The target is the magnesium transporter MgtE intracellular domain-containing protein from the Parcubacteria group.

Target sequence, possibly a single domain: MSSAEERGKRLGFLIATLELTSQQREALFSLLPEMSEAQLEELSEVLEASYLQEVTKNADEKLVGELKNIEEKYEDAVAQVNANTTKELDSIS

Starting nanobody, numbered sequentially along the chain: DVQLQESGGGLVQAGGSLRLSCAASGSTFSLFSMGWWRQAPGKEREFVARILIGRLTQLADSVKGRFTISIDSAENTLALQMNRLKPEDTAVYYCFARSAGDYWGQGTQVTVSS

Computed backbone of the complex, before any changes:
Amino acid sequence: MSSAEERGKRLGFLIATLELTSQQREALFSLLPEMSEAQLEELSEVLEASYLQEVTKNADEKLVGELKNIEEKYEDAVAQVNANTTKELDSIS
Amino acid sequence: DVQLQESGGGLVQAGGSLRLSCAASGSTFSLFSMGWWRQAPGKEREFVARILIGRLTQLADSVKGRFTISIDSAENTLALQMNRLKPEDTAVYYCFARSAGDYWGQGTQVTVSS
Repeated sequence: MSSAEERGKRLGFLIATLELTSQQREALFSLLPEMSEAQLEELSEVLEASYLQEVTKNADEKLVGELKNIEEKYEDAVAQVNANTTKELDSIS
Repeated sequence: DVQLQESGGGLVQAGGSLRLSCAASGSTFSLFSMGWWRQAPGKEREFVARILIGRLTQLADSVKGRFTISIDSAENTLALQMNRLKPEDTAVYYCFARSAGDYWGQGTQVTVSS
């Protein structure tokens, strides 16, 4: 695969995958045929950085959500233990 | 032919802010990309921030959350807002533009004292 073909496939992947507005996507498509090699490399670098940022944010959001779920389950367990203890104390009396 | 002139550099205490400006003159202001690079003494010039087609921005990891890049199309100027400055940000800051060719400004000194 030529490096021009490799770059084209990579750009297509990045453009399709990133959360771009319709206006951003249309602007990129209209400019691609007129871009120089240096401009295409720079565009690839910017899109790659955006992709990495989106992937990292999604992973962070998943982790935060998992930690909140664990914390909520712990709090529920503590509340249940407290409720059970109260019932046991009441039944002794 | 594009000429770039930086302004807004100076001396500031750590934690402070500066706003750099870069005026573009000559050809059309419709440049493919504009950005900022910096060079500390004894180091290679390093990327700071850029904006492509006036819309897509990229910041170096070391400045994310502290620096913001923008274009004022009414004044044909590129701006770099630098907040929470650190001594490590001390450098000569160069405006850069790419169109048919590459263009560099002459640089503006930013010094952050501890």

All structures and binding effects here are computed estimates, which only experiments could confirm.

Problem. The starting nanobody is our incumbent, the design to beat. What happens with Arg50Lys/Arg98Lys, in its CDR2 and CDR3 loops?

Solution. Computed binding goes down sharply. Both arginines form salt bridges with target Glu42, and Arg50 also pairs with Glu45 and rests against Val46. The lysine variant cannot be placed reliably on the target. Lysine keeps the charge, so arginine's reach or broad hydrogen-bonding group probably matters at one or both sites.

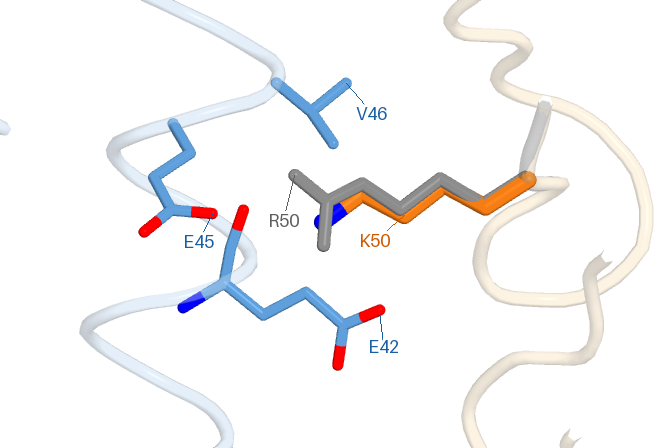
Arg50Lys is overlaid on the incumbent's pose, with the old side chain gray, the new one orange and target Glu42, Glu45 and Val46 blue. Only one of the repeated predictions is pictured each time, with dashes for its possible hydrogen bonds; some don't hold up in repeat predictions, and the text doesn't count them.

Problem. How does the binder fare with Ser33Gly/Leu56Gly, in CDR1 and CDR2?

Solution. This step is predicted to weaken binding greatly. In the incumbent, Ser33 hydrogen-bonds to target Glu42 and Leu56 leans on target Leu28. Glycine removes these side chains and loosens the backbone. No dependable pose emerges, and either mutation could be responsible.

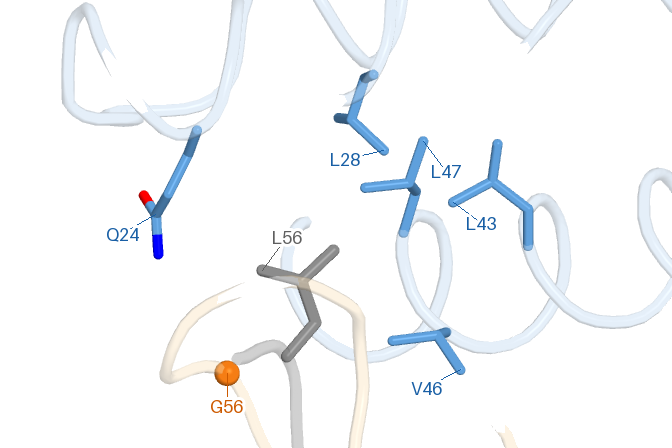
Leu56Gly is laid onto the incumbent's pose near target Leu28, Leu43 and Val46.

Problem. What do you expect from Phe32Lys/Leu52Phe, also in CDR1 and CDR2?

Solution. Computed binding goes far down, leaving no clear pose. Binder Phe32 lies against target Met35, Gln39 and Glu42, while binder Leu52 fits against the helical residues Glu42, Leu43 and Val46. A charge may be costly to bury at the first site, or a ring may crowd the second.

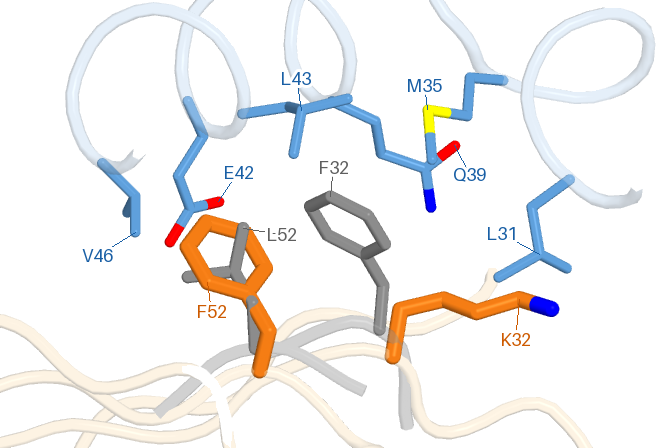
Phe32Lys/Leu52Phe is superimposed on the incumbent's pose beside target Met35, Gln39, Glu42, Leu43 and Val46.

Problem. Where does Phe29Ser/Gly54Ala, in the same two loops, take us?

Solution. Computed binding goes up greatly, and this variant becomes the incumbent. Binder position 29 has no lasting target contact before or after. Gly54 has none either, but Ala54 meets target Leu28 and makes a backbone hydrogen bond to Gln24. Its methyl group plausibly covers nonpolar surface and steadies the loop, although this step cannot divide the credit between the mutations. Both carry forward.

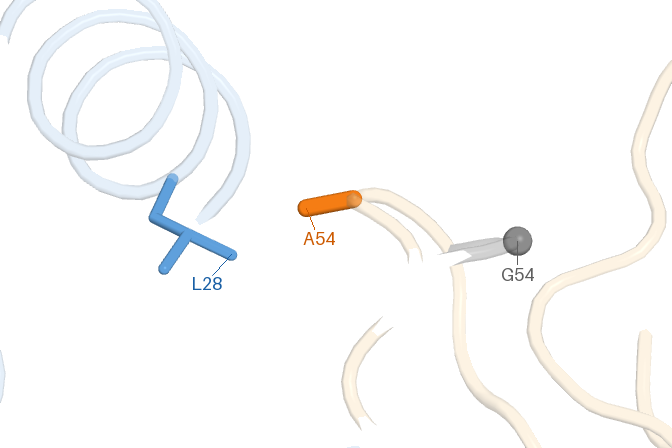
Gly54Ala appears beside target Leu28, with the old binder laid onto the new pose.

Problem. Phe32Tyr/Leu52Ile adds a hydroxyl to one side chain and moves a branch in another. What follows?

Solution. A large loss of binding is predicted. The incumbent's packing along target Met35, Gln39, Glu42, Leu43 and Val46 gives way to an uncertain placement. Since both changes are chemically modest, at least one site seems to demand a particular shape or polarity.

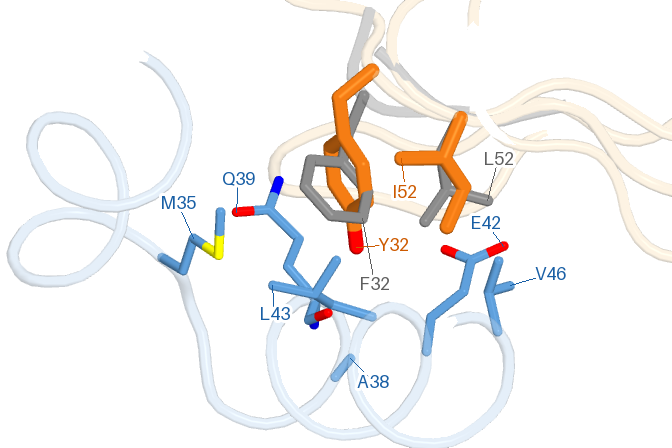
Phe32Tyr/Leu52Ile is overlaid on the incumbent's pose near target Met35, Gln39, Glu42, Leu43 and Val46.

Problem. What does Ser33Arg do in CDR1?

Solution. It is predicted to weaken binding severely, and the complex has no trustworthy arrangement. Serine hydrogen-bonds to target Glu42, which might seem an inviting partner for arginine. But binder Arg50 and Arg98 already engage that glutamate, so another long cation may find little room and much repulsion.

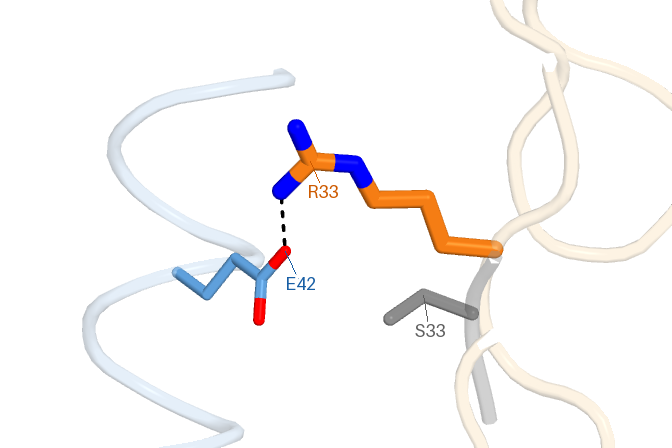
Ser33Arg is shown with target Glu42.

Problem. How about Ser99Pro in CDR3?

Solution. Computed binding goes down. Ser99 makes a backbone hydrogen bond to target Gln39, whereas Pro99 keeps no regular contact. Proline lacks an amide hydrogen and restricts backbone shape, and either feature could cost that bond.

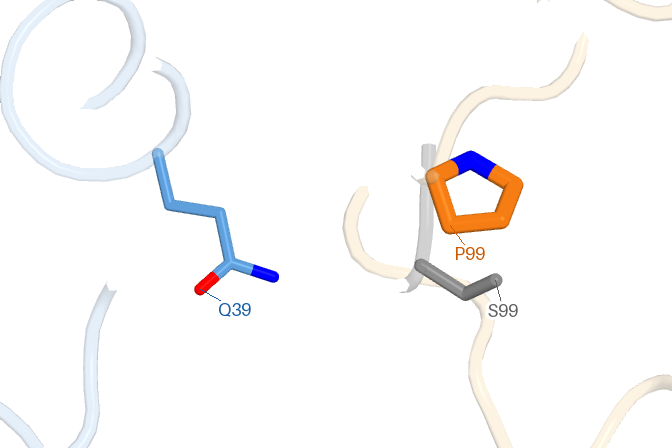
Ser99Pro is shown beside target Gln39.

Problem. Phe32Met trades a ring for a flexible nonpolar chain. Which way does the prediction move?

Solution. Computed binding goes down steeply. Met32 still touches target Met35 and Gln39 but loses the contact that phenylalanine makes with Glu42. Being hydrophobic is apparently insufficient here, and the flat, rigid ring may cover this surface better.

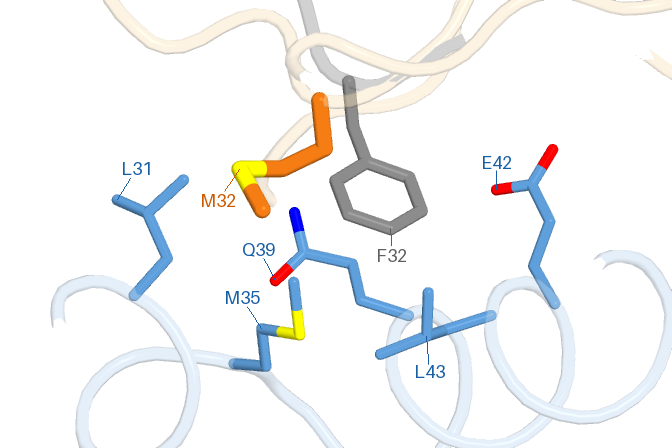
Phe32Met appears among target Leu31, Met35, Gln39, Glu42 and Leu43.

Problem. And if the mutation is Phe32Asp?

Solution. Predicted binding is far weaker, with no settled pose. Aspartate gives up the ring's broad contact with target Met35, Gln39 and Glu42. It would also bring a negative charge near that glutamate, which probably adds to the cost.

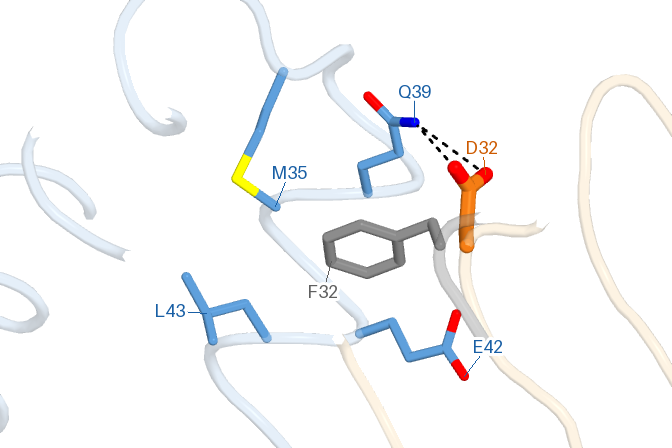
Phe32Asp is drawn with target Met35, Gln39, Glu42 and Leu43.

Problem. What comes of Phe32His/Leu56Phe?

Solution. The pair is predicted to weaken binding, and the nanobody sits differently. His32 leaves the target's Met35 patch to lie against Ala27 and Leu31 and hydrogen-bond to Ser30. Binder position 56 moves from target Leu28 to Val46 and Leu47. These new contacts apparently do not make up for the old arrangement, and we cannot tell which mutation drives the shift.

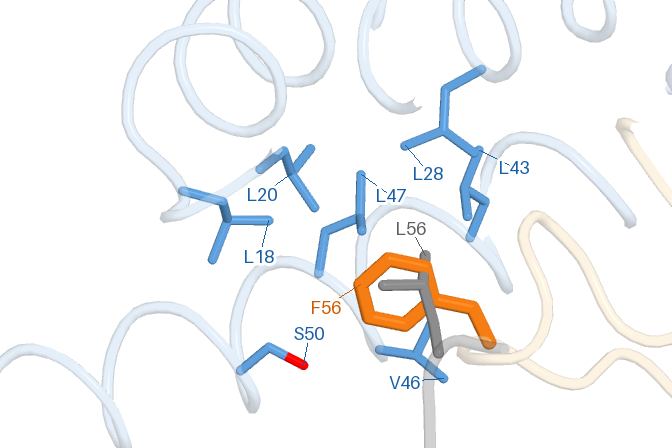
Leu56Phe is shown with target residues including Leu28, Val46 and Leu47.

Problem. How does CDR2 respond to Leu52Arg?

Solution. Computed binding goes down heavily, and no convincing pose remains. Although Leu52 touches the target's acidic Glu42, it also nestles against Leu43 and Val46. A long, charged side chain probably suits that nonpolar part of the helix poorly.

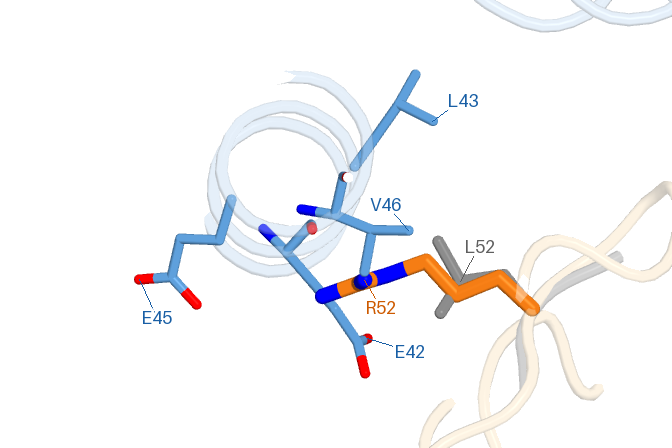
Leu52Arg is laid onto the incumbent's pose by target Glu42, Leu43, Glu45 and Val46.

Problem. Arg98Glu reverses a charge in CDR3. With what result?

Solution. The reversal is predicted to weaken binding drastically. Arg98 lies along target Gln39 and forms a salt bridge with Glu42. Glutamate would turn that attraction into repulsion, a likely reason why the variant finds no reliable position.

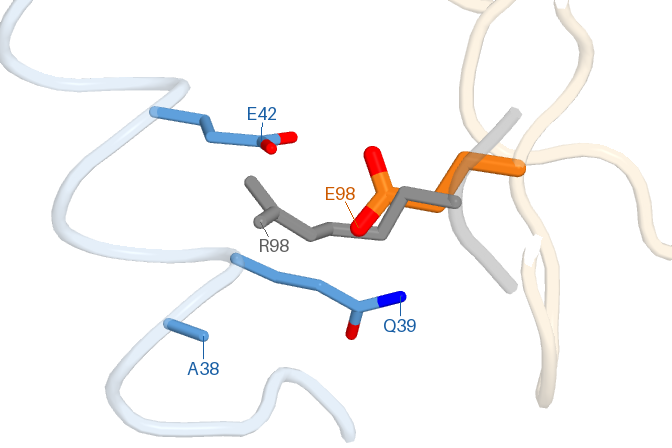
Arg98Glu appears with target Ala38, Gln39 and Glu42.

Problem. What would you predict for the neighbouring mutations Arg98Ser/Ser99Asp?

Solution. Computed binding goes down by a wide margin. Ser98 has no persistent target contact, so its salt bridge to Glu42 is gone. Asp99 only grazes target Gln39, where serine makes a backbone hydrogen bond. Both losses may contribute, as may added negative charge near an acidic helix.

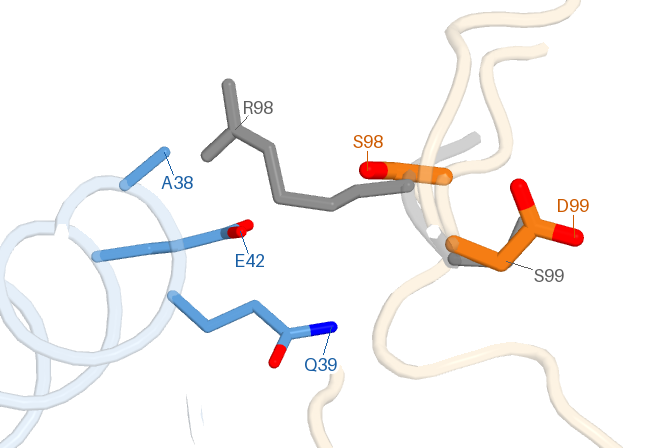
Arg98Ser/Ser99Asp is drawn beside target Ala38, Gln39 and Glu42.

Problem. What is the effect of Leu52Thr?

Solution. Binding is predicted to be much weaker, and the placement becomes uncertain. Threonine is shorter and more polar than leucine, so it probably cannot fill the space against target Glu42, Leu43 and Val46. Together with Leu52Arg, this suggests a need for nonpolar bulk of about leucine's size.

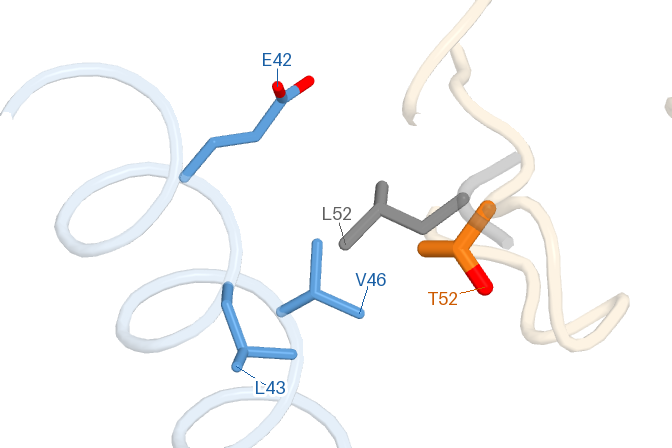
Leu52Thr is superimposed on the incumbent's pose near target Glu42, Leu43 and Val46.

Problem. Ser99His puts an imidazole ring into CDR3. How does it compare?

Solution. Computed binding is essentially unchanged, and the incumbent keeps its serine. His99 makes the same backbone hydrogen bond to target Gln39. Set beside the proline result, this suggests that the backbone matters more here than the side chain.

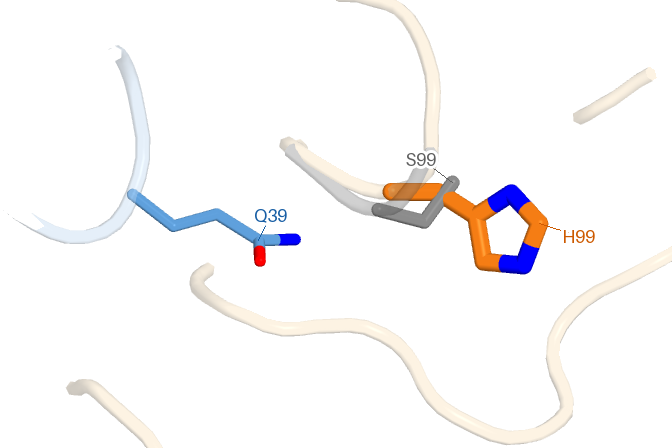
Ser99His is shown next to target Gln39.

Problem. What does Arg50Lys/Arg98Lys do now that the binder carries Ser29 and Ala54?

Solution. Once again, computed binding goes down sharply. The incumbent's salt bridges to target Glu42 and Glu45 give way to a complex with no well-defined pose. The gain made elsewhere does not appear to free the binder from needing at least one of these arginines.

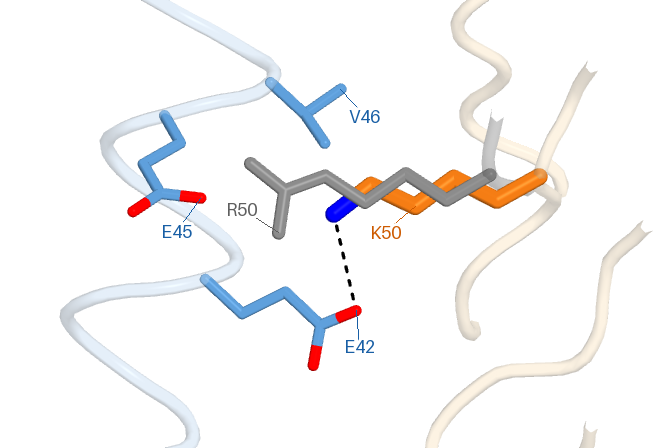
Arg50Lys appears with target Glu42, Glu45 and Val46.

Problem. Phe32Pro/Ala54Pro places a proline in both CDR1 and CDR2. What happens?

Solution. This step is predicted to weaken binding greatly and yields no credible pose. It removes the ring that covers target Met35, Gln39 and Glu42, and may disturb Ala54's backbone bond to target Gln24 and its contact with Leu28. Losing Phe32 could be enough by itself, so we learn little about proline at 54.

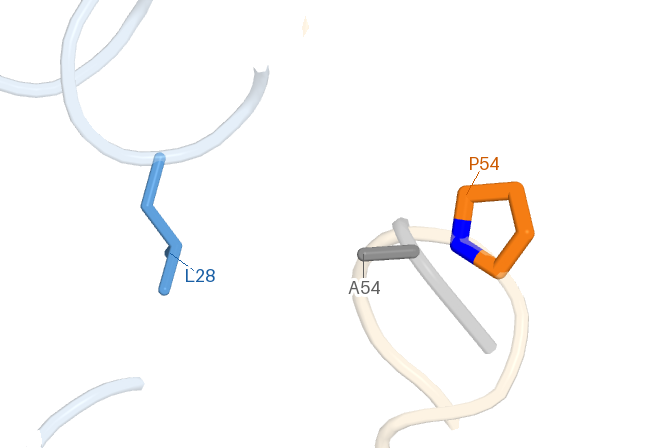
Ala54Pro is drawn beside target Leu28.

Problem. How does the binder take Ala54Met in CDR2?

Solution. Computed binding goes up, and the variant becomes the incumbent. Like alanine, Met54 makes a backbone hydrogen bond to target Gln24 and rests on Leu28. The partners are the same, so they alone do not explain the gain, though the longer side chain may cover nonpolar surface more fully.

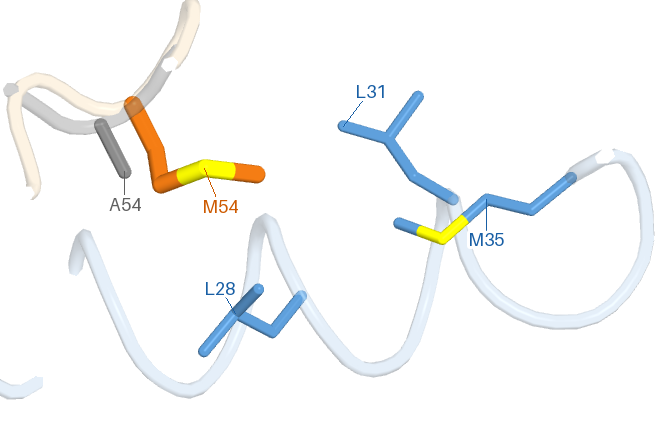
Ala54Met is shown with target Leu28, Leu31 and Met35.

The best design overall carries Phe29Ser/Gly54Met relative to the start. It is predicted to bind far better than the starting nanobody, with moderate confidence in the modelled interface.

Final sequence: DVQLQESGGGLVQAGGSLRLSCAASGSTSSLFSMGWWRQAPGKEREFVARILIMRLTQLADSVKGRFTISIDSAENTLALQMNRLKPEDTAVYYCFARSAGDYWGQGTQVTVSS

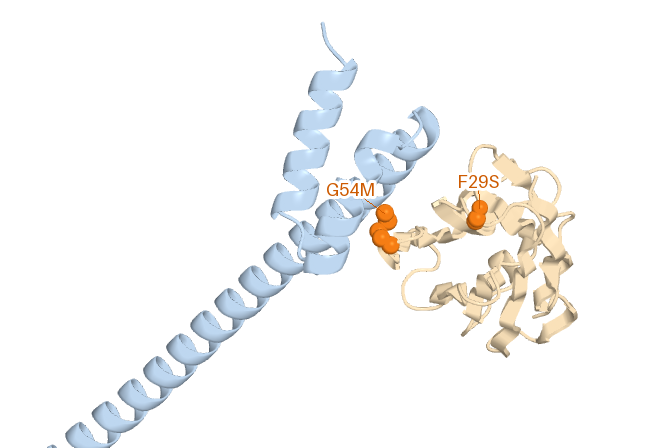
The whole final complex shows the target in pale blue and the binder in pale orange, with the Phe29Ser/Gly54Met side chains as orange spheres.

What, then, does this target want from a binder? The predictions favor a polar cluster around target Glu42, with arginines at binder positions 50 and 98 for salt bridges and a small hydrogen-bonding serine at 33. Beside it they favor closely fitted nonpolar side chains: binder Phe32 against target Met35, Gln39 and Glu42, and binder Leu52 against Glu42, Leu43 and Val46. At 54 they favor a nonpolar residue on target Leu28, methionine over alanine, with a backbone bond to Gln24. Position 99 accepts serine or histidine, both of which keep the backbone bond to target Gln39. Binder Ser29 and Gln58, the latter touching target Ala49, are never tested on their own.

The predictions argue against replacing Phe32 or Leu52, exchanging both arginines for lysine, making position 98 acidic, and putting arginine at 33 or proline at 99. They favor keeping the cluster around Glu42 intact while adding nonpolar contact near target Leu28.